A binder at this site on dihydroneopterin aldolase, from a Chitinophagaceae bacterium, faced a problem of mixed chemistry. A short target helix carried exposed leucines directly beside glutamates, with a tyrosine, an arginine and a proline-containing loop nearby. The binder had to cover nonpolar surface without depriving the neighbouring charges of partners. All structures described here, and all gains and losses in binding, were computed rather than measured.

Target sequence: MMTIALHNVQLRGYHGIHPEELLTGNQFLINCSVDYTTPKRVEHIDETLNYVQLFELIKTRMQTPTPLLEILVQDICGTIFEQFAQATEVRIDIQKLNPLITGFQGTVGIAYTAKRP

Starting minibinder, 90 residues: MSEVERQLQELGEEARRAGDPTAEIMRRVLTRIRDLFESSSDPDDRELLKRHYRRIKQVYTPDIEAVEDPEARRELNRLLDELKRYAEQQ

In the starting model, binder helix 1 lay against target Tyr14, Leu22 and Leu23, and helix 2 also reached Leu23. The loop between them met target Tyr14 and Arg12, while helix 3 stretched from target Glu20 past Thr24 to Arg12. Each variant was made from the best design so far, called the template, and compared with it. Substitutions always refer to the binder.

## Variant 1: A15I and Y60K

A15I in helix 1 and Y60K in helix 3 reduced predicted binding. Binder Ala15 had only grazed target Tyr14 and Leu23, while Tyr60 had rested on target Thr24. The variant could not be placed reliably. Crowding by isoleucine or a charge in place of the aromatic ring may have been responsible, and neither was kept.

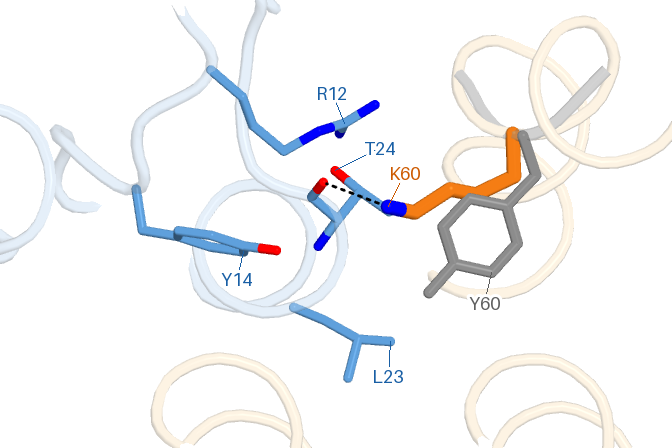
Y60K, with the old side chain in gray, the new one in orange, and target Arg12, Tyr14, Leu23 and Thr24 in blue. Each close-up shows one of several predicted models, with close polar atoms joined by dashes; the text follows the consensus of the predictions, so the two can differ.

## Variant 2: R55Y and D63S

With R55Y and D63S, both in helix 3, the design was far less likely to bind, by the model. Binder Arg55 had hydrogen-bonded to target Thr24, Gly25, Asn26 and Asn98, and Asp63 had formed a salt bridge with target Arg12. No dependable complex emerged. Serine cannot supply that negative charge, but the pair left the blame undivided.

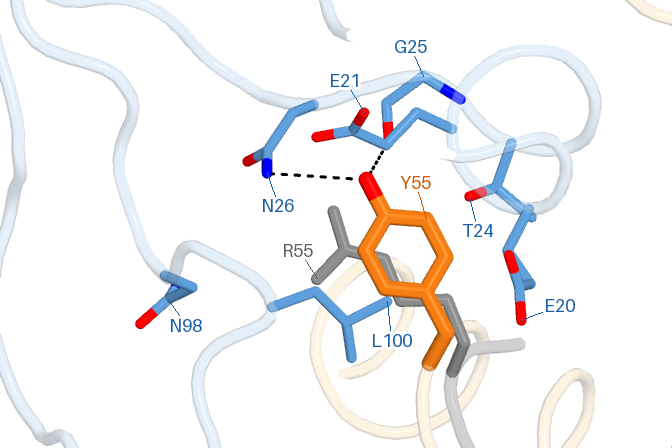
R55Y among target Glu20, Glu21, Thr24, Asn26 and Asn98.

## Variant 3: R16I and R55L

R16I in helix 1, combined with R55L, was expected to hurt greatly. Binder Arg16 had lain against target Tyr14 and Leu22 and hydrogen-bonded to the latter's backbone. The new contacts were uncertain, but neither aliphatic side chain can donate hydrogen bonds as the arginines had, which may have contributed.

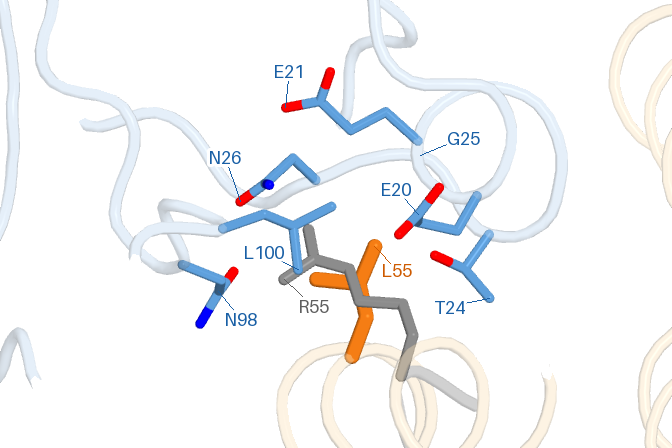
R55L near target Glu20, Glu21, Asn26, Asn98 and Leu100.

## Variant 4: R16I and H52R

Pairing R16I with H52R in helix 3 gave a design predicted to bind more weakly. Binder His52 had packed against target Glu20. An arginine might have paired with that carboxylate, yet the model found no convincing arrangement for the variant. The starting design remained the template.

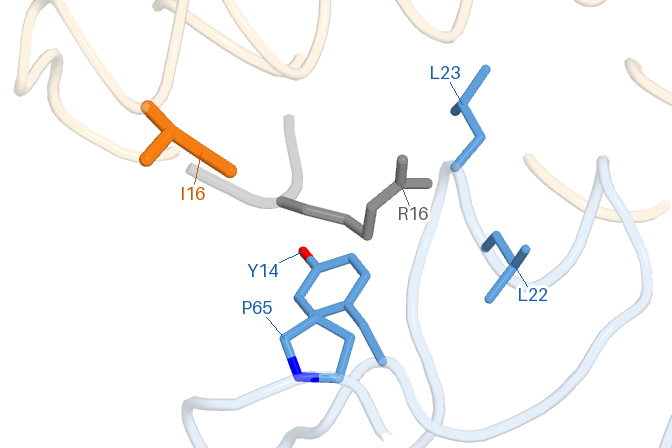
R16I, overlaid on the template's pose, with target Tyr14, Leu22, Leu23 and Pro65.

## Variant 5: A15S and R55Y

A15S and R55Y improved predicted binding, and both entered the template. Binder Ser15 packed against target Leu23 and hydrogen-bonded to its backbone, while its own backbone bonded to target Tyr14. Binder Tyr55 lost arginine's bonds to target Thr24 and Gly25, but kept those to Asn26 and Asn98, still covered Glu20 and Glu21, and reached Leu100.

Tyrosine offers both a broad face and a polar tip, which plausibly suited this mixed surface. Since R55Y also appeared in variant 2, the different outcomes pointed to its companions: harm from D63S, help from A15S, or both.

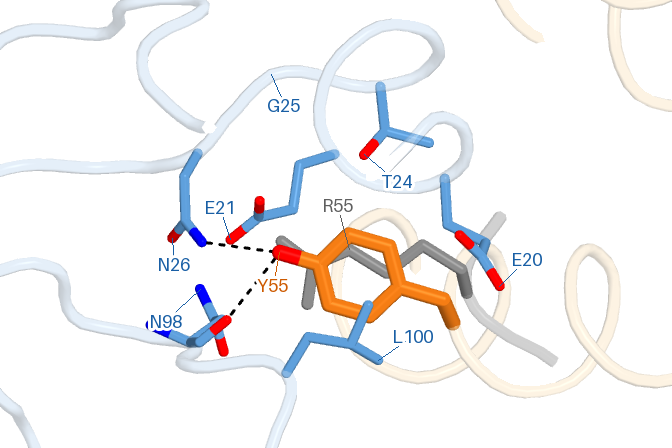
R55Y with target Glu20, Glu21, Asn26, Asn98 and Leu100.

## Variant 6: R16F and V29L

R16F, together with V29L in helix 2, was predicted to bind much more weakly. In the template, Arg16 had met target Tyr14 and Leu22, and Val29 had touched target Leu23. Both replacements were hydrophobic, so shape may have been the difficulty, though there was no trustworthy structure to confirm it.

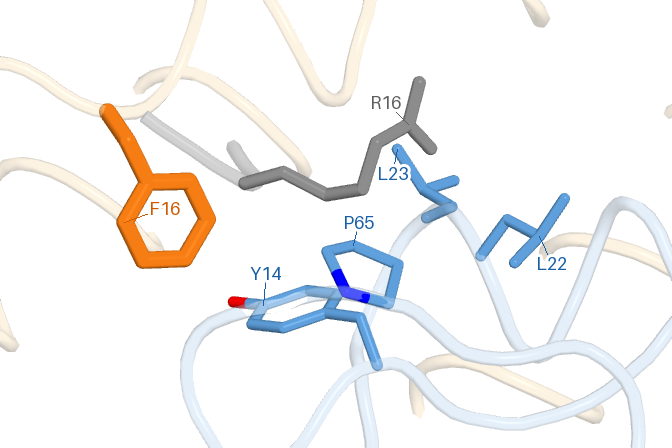
R16F, superimposed on the template's pose, beside target Tyr14, Leu22, Leu23 and Pro65.

## Variant 7: L11I and P21E

Predicted binding fell with L11I in helix 1 and P21E in the following loop. Binder Ile11 still touched target Leu23, but Glu21 lost proline's contact with target Arg12, despite the complementary charge. Elsewhere, binder Ser15 and Val59 lost packing on target Leu23 and Thr24, respectively, and binder Gly19 lost its bond to target Tyr14. Removing a rigid proline may have loosened the surroundings.

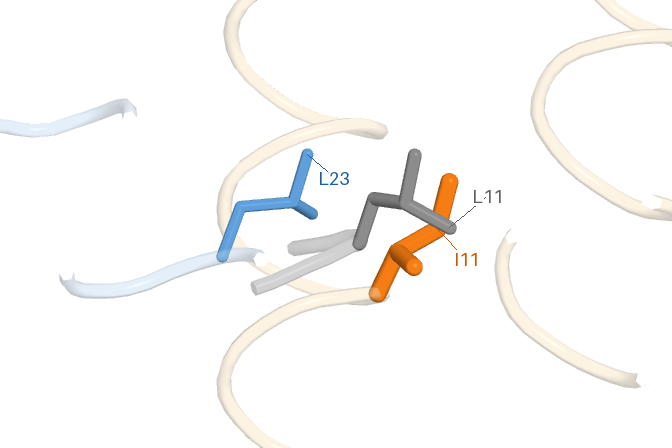
L11I next to target Leu23.

## Variant 8: G19S and D63N

G19S in the loop and D63N in helix 3 made binding far less likely, by the model. The backbone of binder Gly19 had bonded to target Tyr14, and Asp63 had paired with target Arg12. The variant's placement was unresolved. Serine restricts backbone conformation and asparagine removes a charge, so either could have mattered.

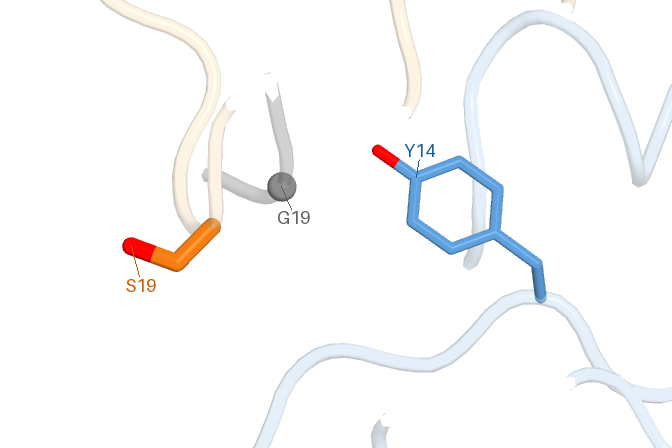
G19S next to target Tyr14.

## Variant 9: R16E and V29P

R16E with V29P sharply reduced predicted binding. No reliable model showed what became of the old contacts with target Tyr14, Leu22 and Leu23. Proline lacks the amide hydrogen that a helix uses and may have distorted helix 2, so the charge reversal at binder position 16 could not be judged separately.

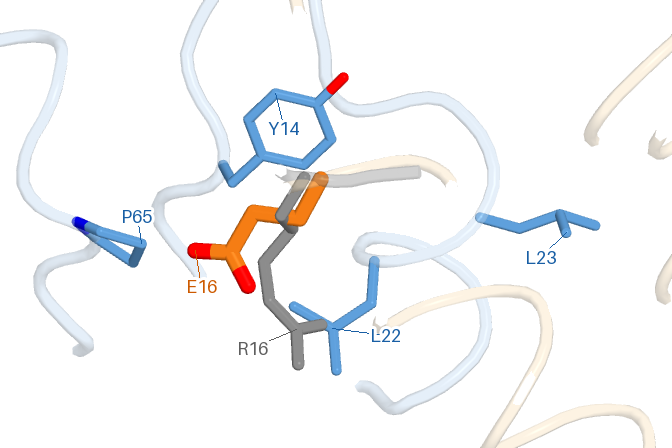
R16E near target Tyr14, Leu22, Leu23 and Pro65.

## Variant 10: G12K and D20E

The design carrying G12K in helix 1 and D20E in the loop was predicted to bind more tightly and became the template. Binder Gly12 had scarcely reached target Leu22 and Leu23. Lysine packed against both and hydrogen-bonded to the backbone of target Pro19, a natural fit for a hydrocarbon stem ending in an amine. Binder Glu20, like the aspartate in the preceding template, only brushed target Arg12.

Helix 3 also adjusted: Arg51 and His52 gained packing on target Glu20 and Leu23, respectively, and Tyr55 exchanged its bonds to target Asn26 and Asn98 for one to His18. Binder Arg16 lost its bond to target Leu22. The contacts suggested lysine as the main contributor, but it was not tested alone.

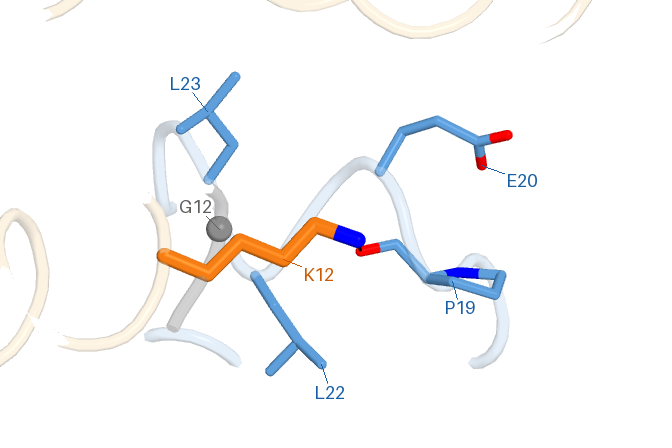
G12K with target Pro19, Glu20, Leu22 and Leu23.

## Variant 11: R51Q and V59I

The helix 3 substitutions R51Q and V59I were expected to hurt severely. Binder Arg51 had formed a salt bridge with target Glu20, and Val59 had sat against target Thr24 and Asn26. With no credible complex to inspect, lost charge pairing and crowding by an extra methyl group both remained possible causes.

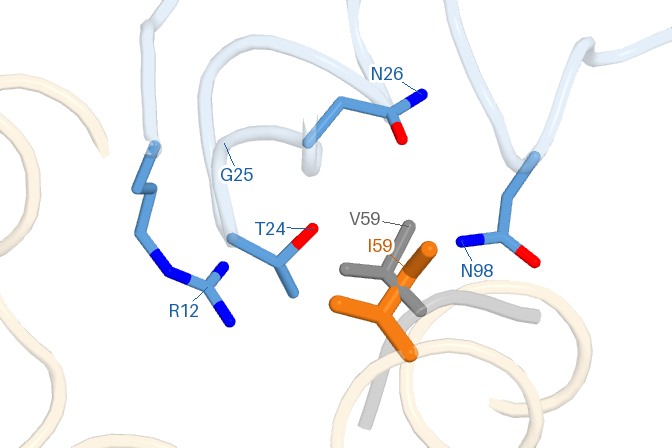
V59I among target Arg12, Thr24, Gly25, Asn26 and Asn98.

## Variant 12: H52L

H52L alone greatly reduced predicted binding. Binder His52 had touched both the charged Glu20 and the nonpolar Leu23 of the target. Although the variant could not be positioned with confidence, the loss belonged to this substitution. A flat, polar ring probably suited that boundary better than a branched hydrocarbon.

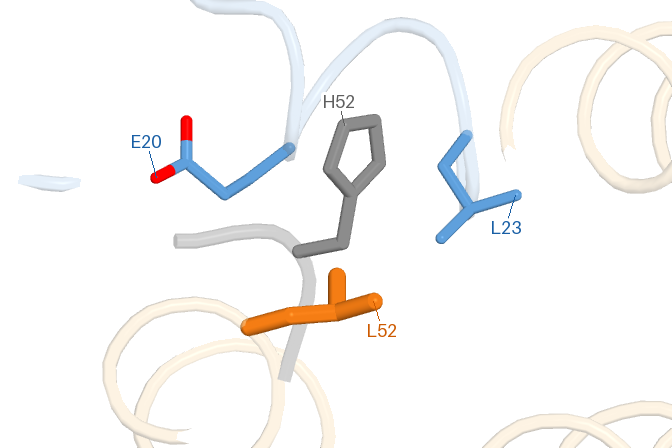
H52L beside target Glu20 and Leu23.

## Variant 13: R54K and Q58L

After R54K and Q58L in helix 3, the design was less likely to bind, by the model. Binder Arg54 had been marginal, and lysine made no lasting contact. Binder Leu58 retained glutamine's packing on target Asn98 and Leu100 but lost its hydrogen bond to the Pro99 backbone. The bond from binder Tyr55 to target His18 also disappeared, suggesting that packing alone served this edge less well.

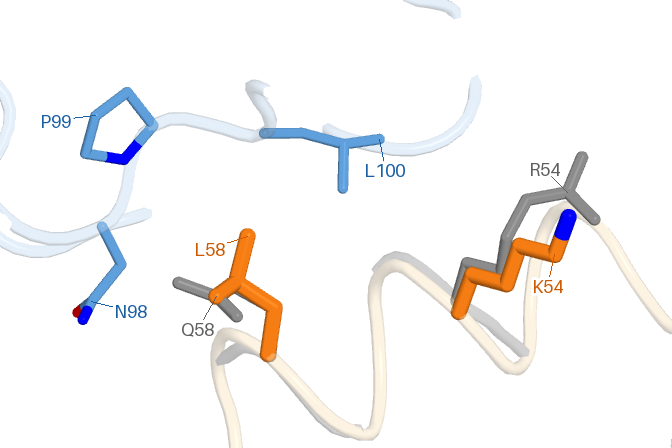
Q58L and R54K with target Asn98, Pro99 and Leu100.

## Variant 14: R16T and Y55D

Much weaker binding was predicted for R16T with Y55D. Binder Arg16 had rested on target Tyr14, and Tyr55 on target His18, Glu20, Glu21 and Leu100. The model settled on no clear arrangement. Aspartate would remove the ring and bring a negative charge near the glutamates, a likely source of repulsion.

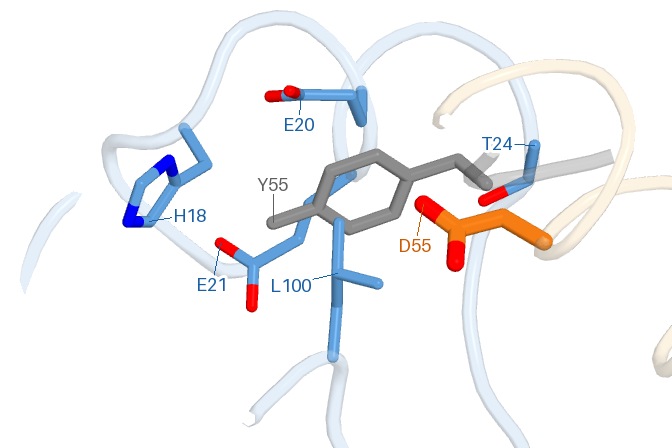
Y55D among target His18, Glu20, Glu21, Thr24 and Leu100.

## Variant 15: P21V and I56L

P21V in the loop and I56L in helix 3 caused a large drop in predicted binding. Binder Val21 preserved the contact with target Arg12, whereas Leu56 kept target Thr24 but lost Leu23. Along helix 3, Arg51 and Gln58 lost some packing, and Tyr55 lost its bond to target His18. Moving a side-chain branch may have changed how the whole helix sat.

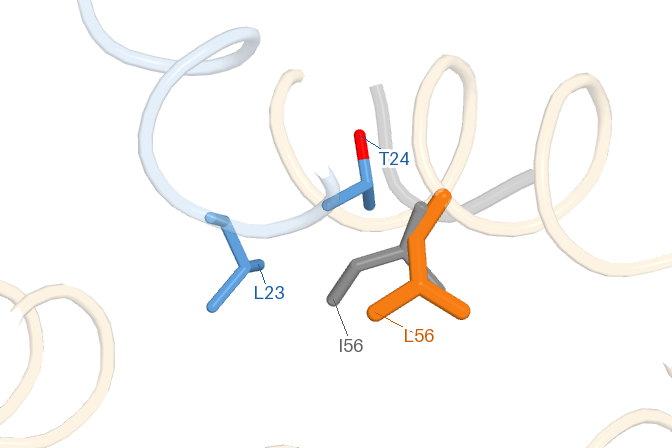
I56L beside target Leu23 and Thr24.

## Variant 16: R16Q and V59F

R16Q and V59F together were expected to hurt. Binder Gln16 kept target Tyr14, reached Pro65 and bonded to the Leu22 backbone, while binder Phe59 kept target Thr24 but lost Asn26. Polar contacts appeared elsewhere, including a salt bridge from binder Glu20 to target Arg12. However, binder Leu11 left target Leu23, and Tyr55 lost its bond to target His18. The bulky ring may have disturbed the fit more than the new bonds could repay.

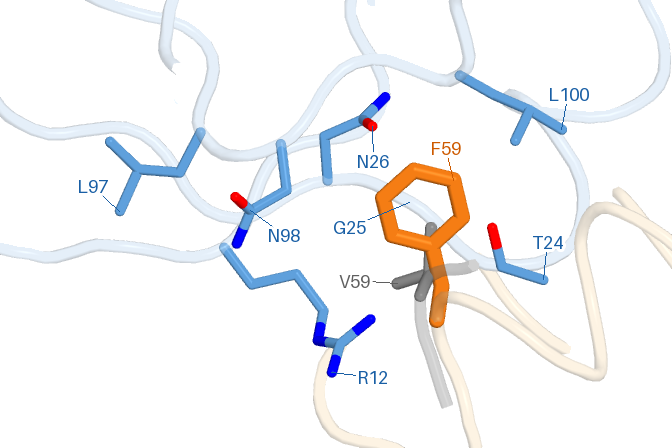
V59F near target Arg12, Thr24, Asn26, Asn98 and Leu100.

## Variant 17: L11I and D63N

L11I with D63N left the design far less likely to bind, by the model. The original residues had engaged target Leu23 and Arg12, respectively, and their replacements could not be located reliably. As in variants 2 and 8, a large loss accompanied removal of binder Asp63, implicating its salt bridge without isolating it.

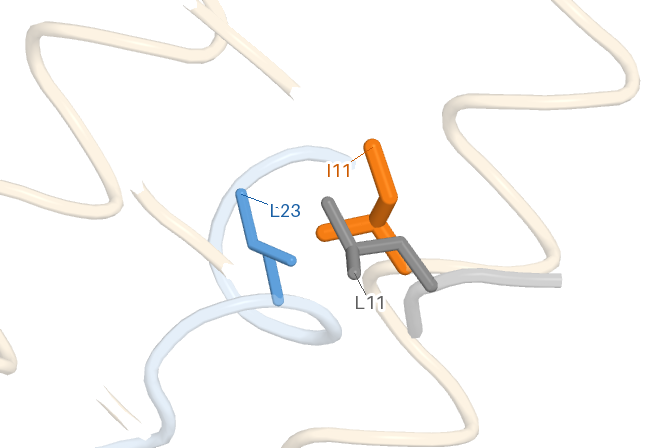
L11I, overlaid on the template's pose, with target Leu23.

## Variant 18: R16L

R16L on its own improved predicted binding and was kept. Binder Arg16 had packed only against target Tyr14, whereas leucine covered both Tyr14 and Pro65. Binder Ser15 also gained a hydrogen bond to target Tyr14. A compact nonpolar side chain apparently suited these rings. Earlier variants with isoleucine or phenylalanine here had differed in shape and carried second substitutions, either of which could explain their losses.

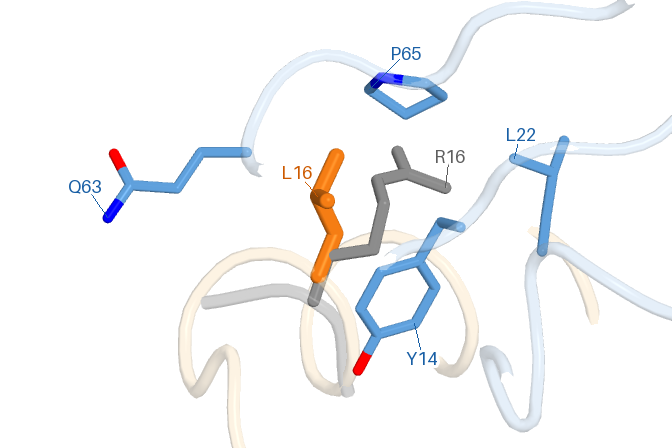
R16L with target Tyr14, Leu22, Gln63 and Pro65.

## What the predictions favored

Variant 18 was the best design, combining G12K, A15S, R16L, D20E and R55Y. By the model, it was far more likely to bind than the start, and its interface was predicted with confidence.

Final sequence: MSEVERQLQELKEESLRAGEPTAEIMRRVLTRIRDLFESSSDPDDRELLKRHYRYIKQVYTPDIEAVEDPEARRELNRLLDELKRYAEQQ

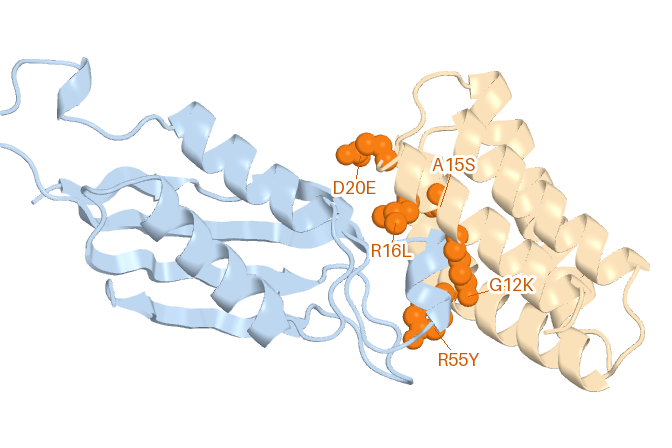
The whole final complex, with the target in pale blue, the binder in pale orange, and side chains that differ from the start as orange spheres.

The predictions favored close packing around target Leu23, supplied by binder Leu11, Val29, Ile56, the ring of His52 and the stem of Lys12, with Val59 and Tyr60 covering target Thr24. Near target Tyr14, they favored a small hydroxyl side chain at binder position 15 and leucine at 16. Binder Lys12, Ser15 and Gln58 offered hydrogen bonds to the target backbone, and Tyr55 combined aromatic packing with a bond to target His18. Complementary charges flanked this core, with binder Arg51 facing target Glu20 and binder Asp63 facing target Arg12.

The clearest substitution to avoid was leucine for binder His52. Paired substitutions also argued, less conclusively, against neutralizing binder positions 51 or 63, placing an acid at 55, enlarging Val59, altering the branching at 11 or 56, and replacing Gly19 or Pro21. Overall, the model favored nonpolar side chains of closely matched shape, with polar partners retained for the charges and backbone groups around them.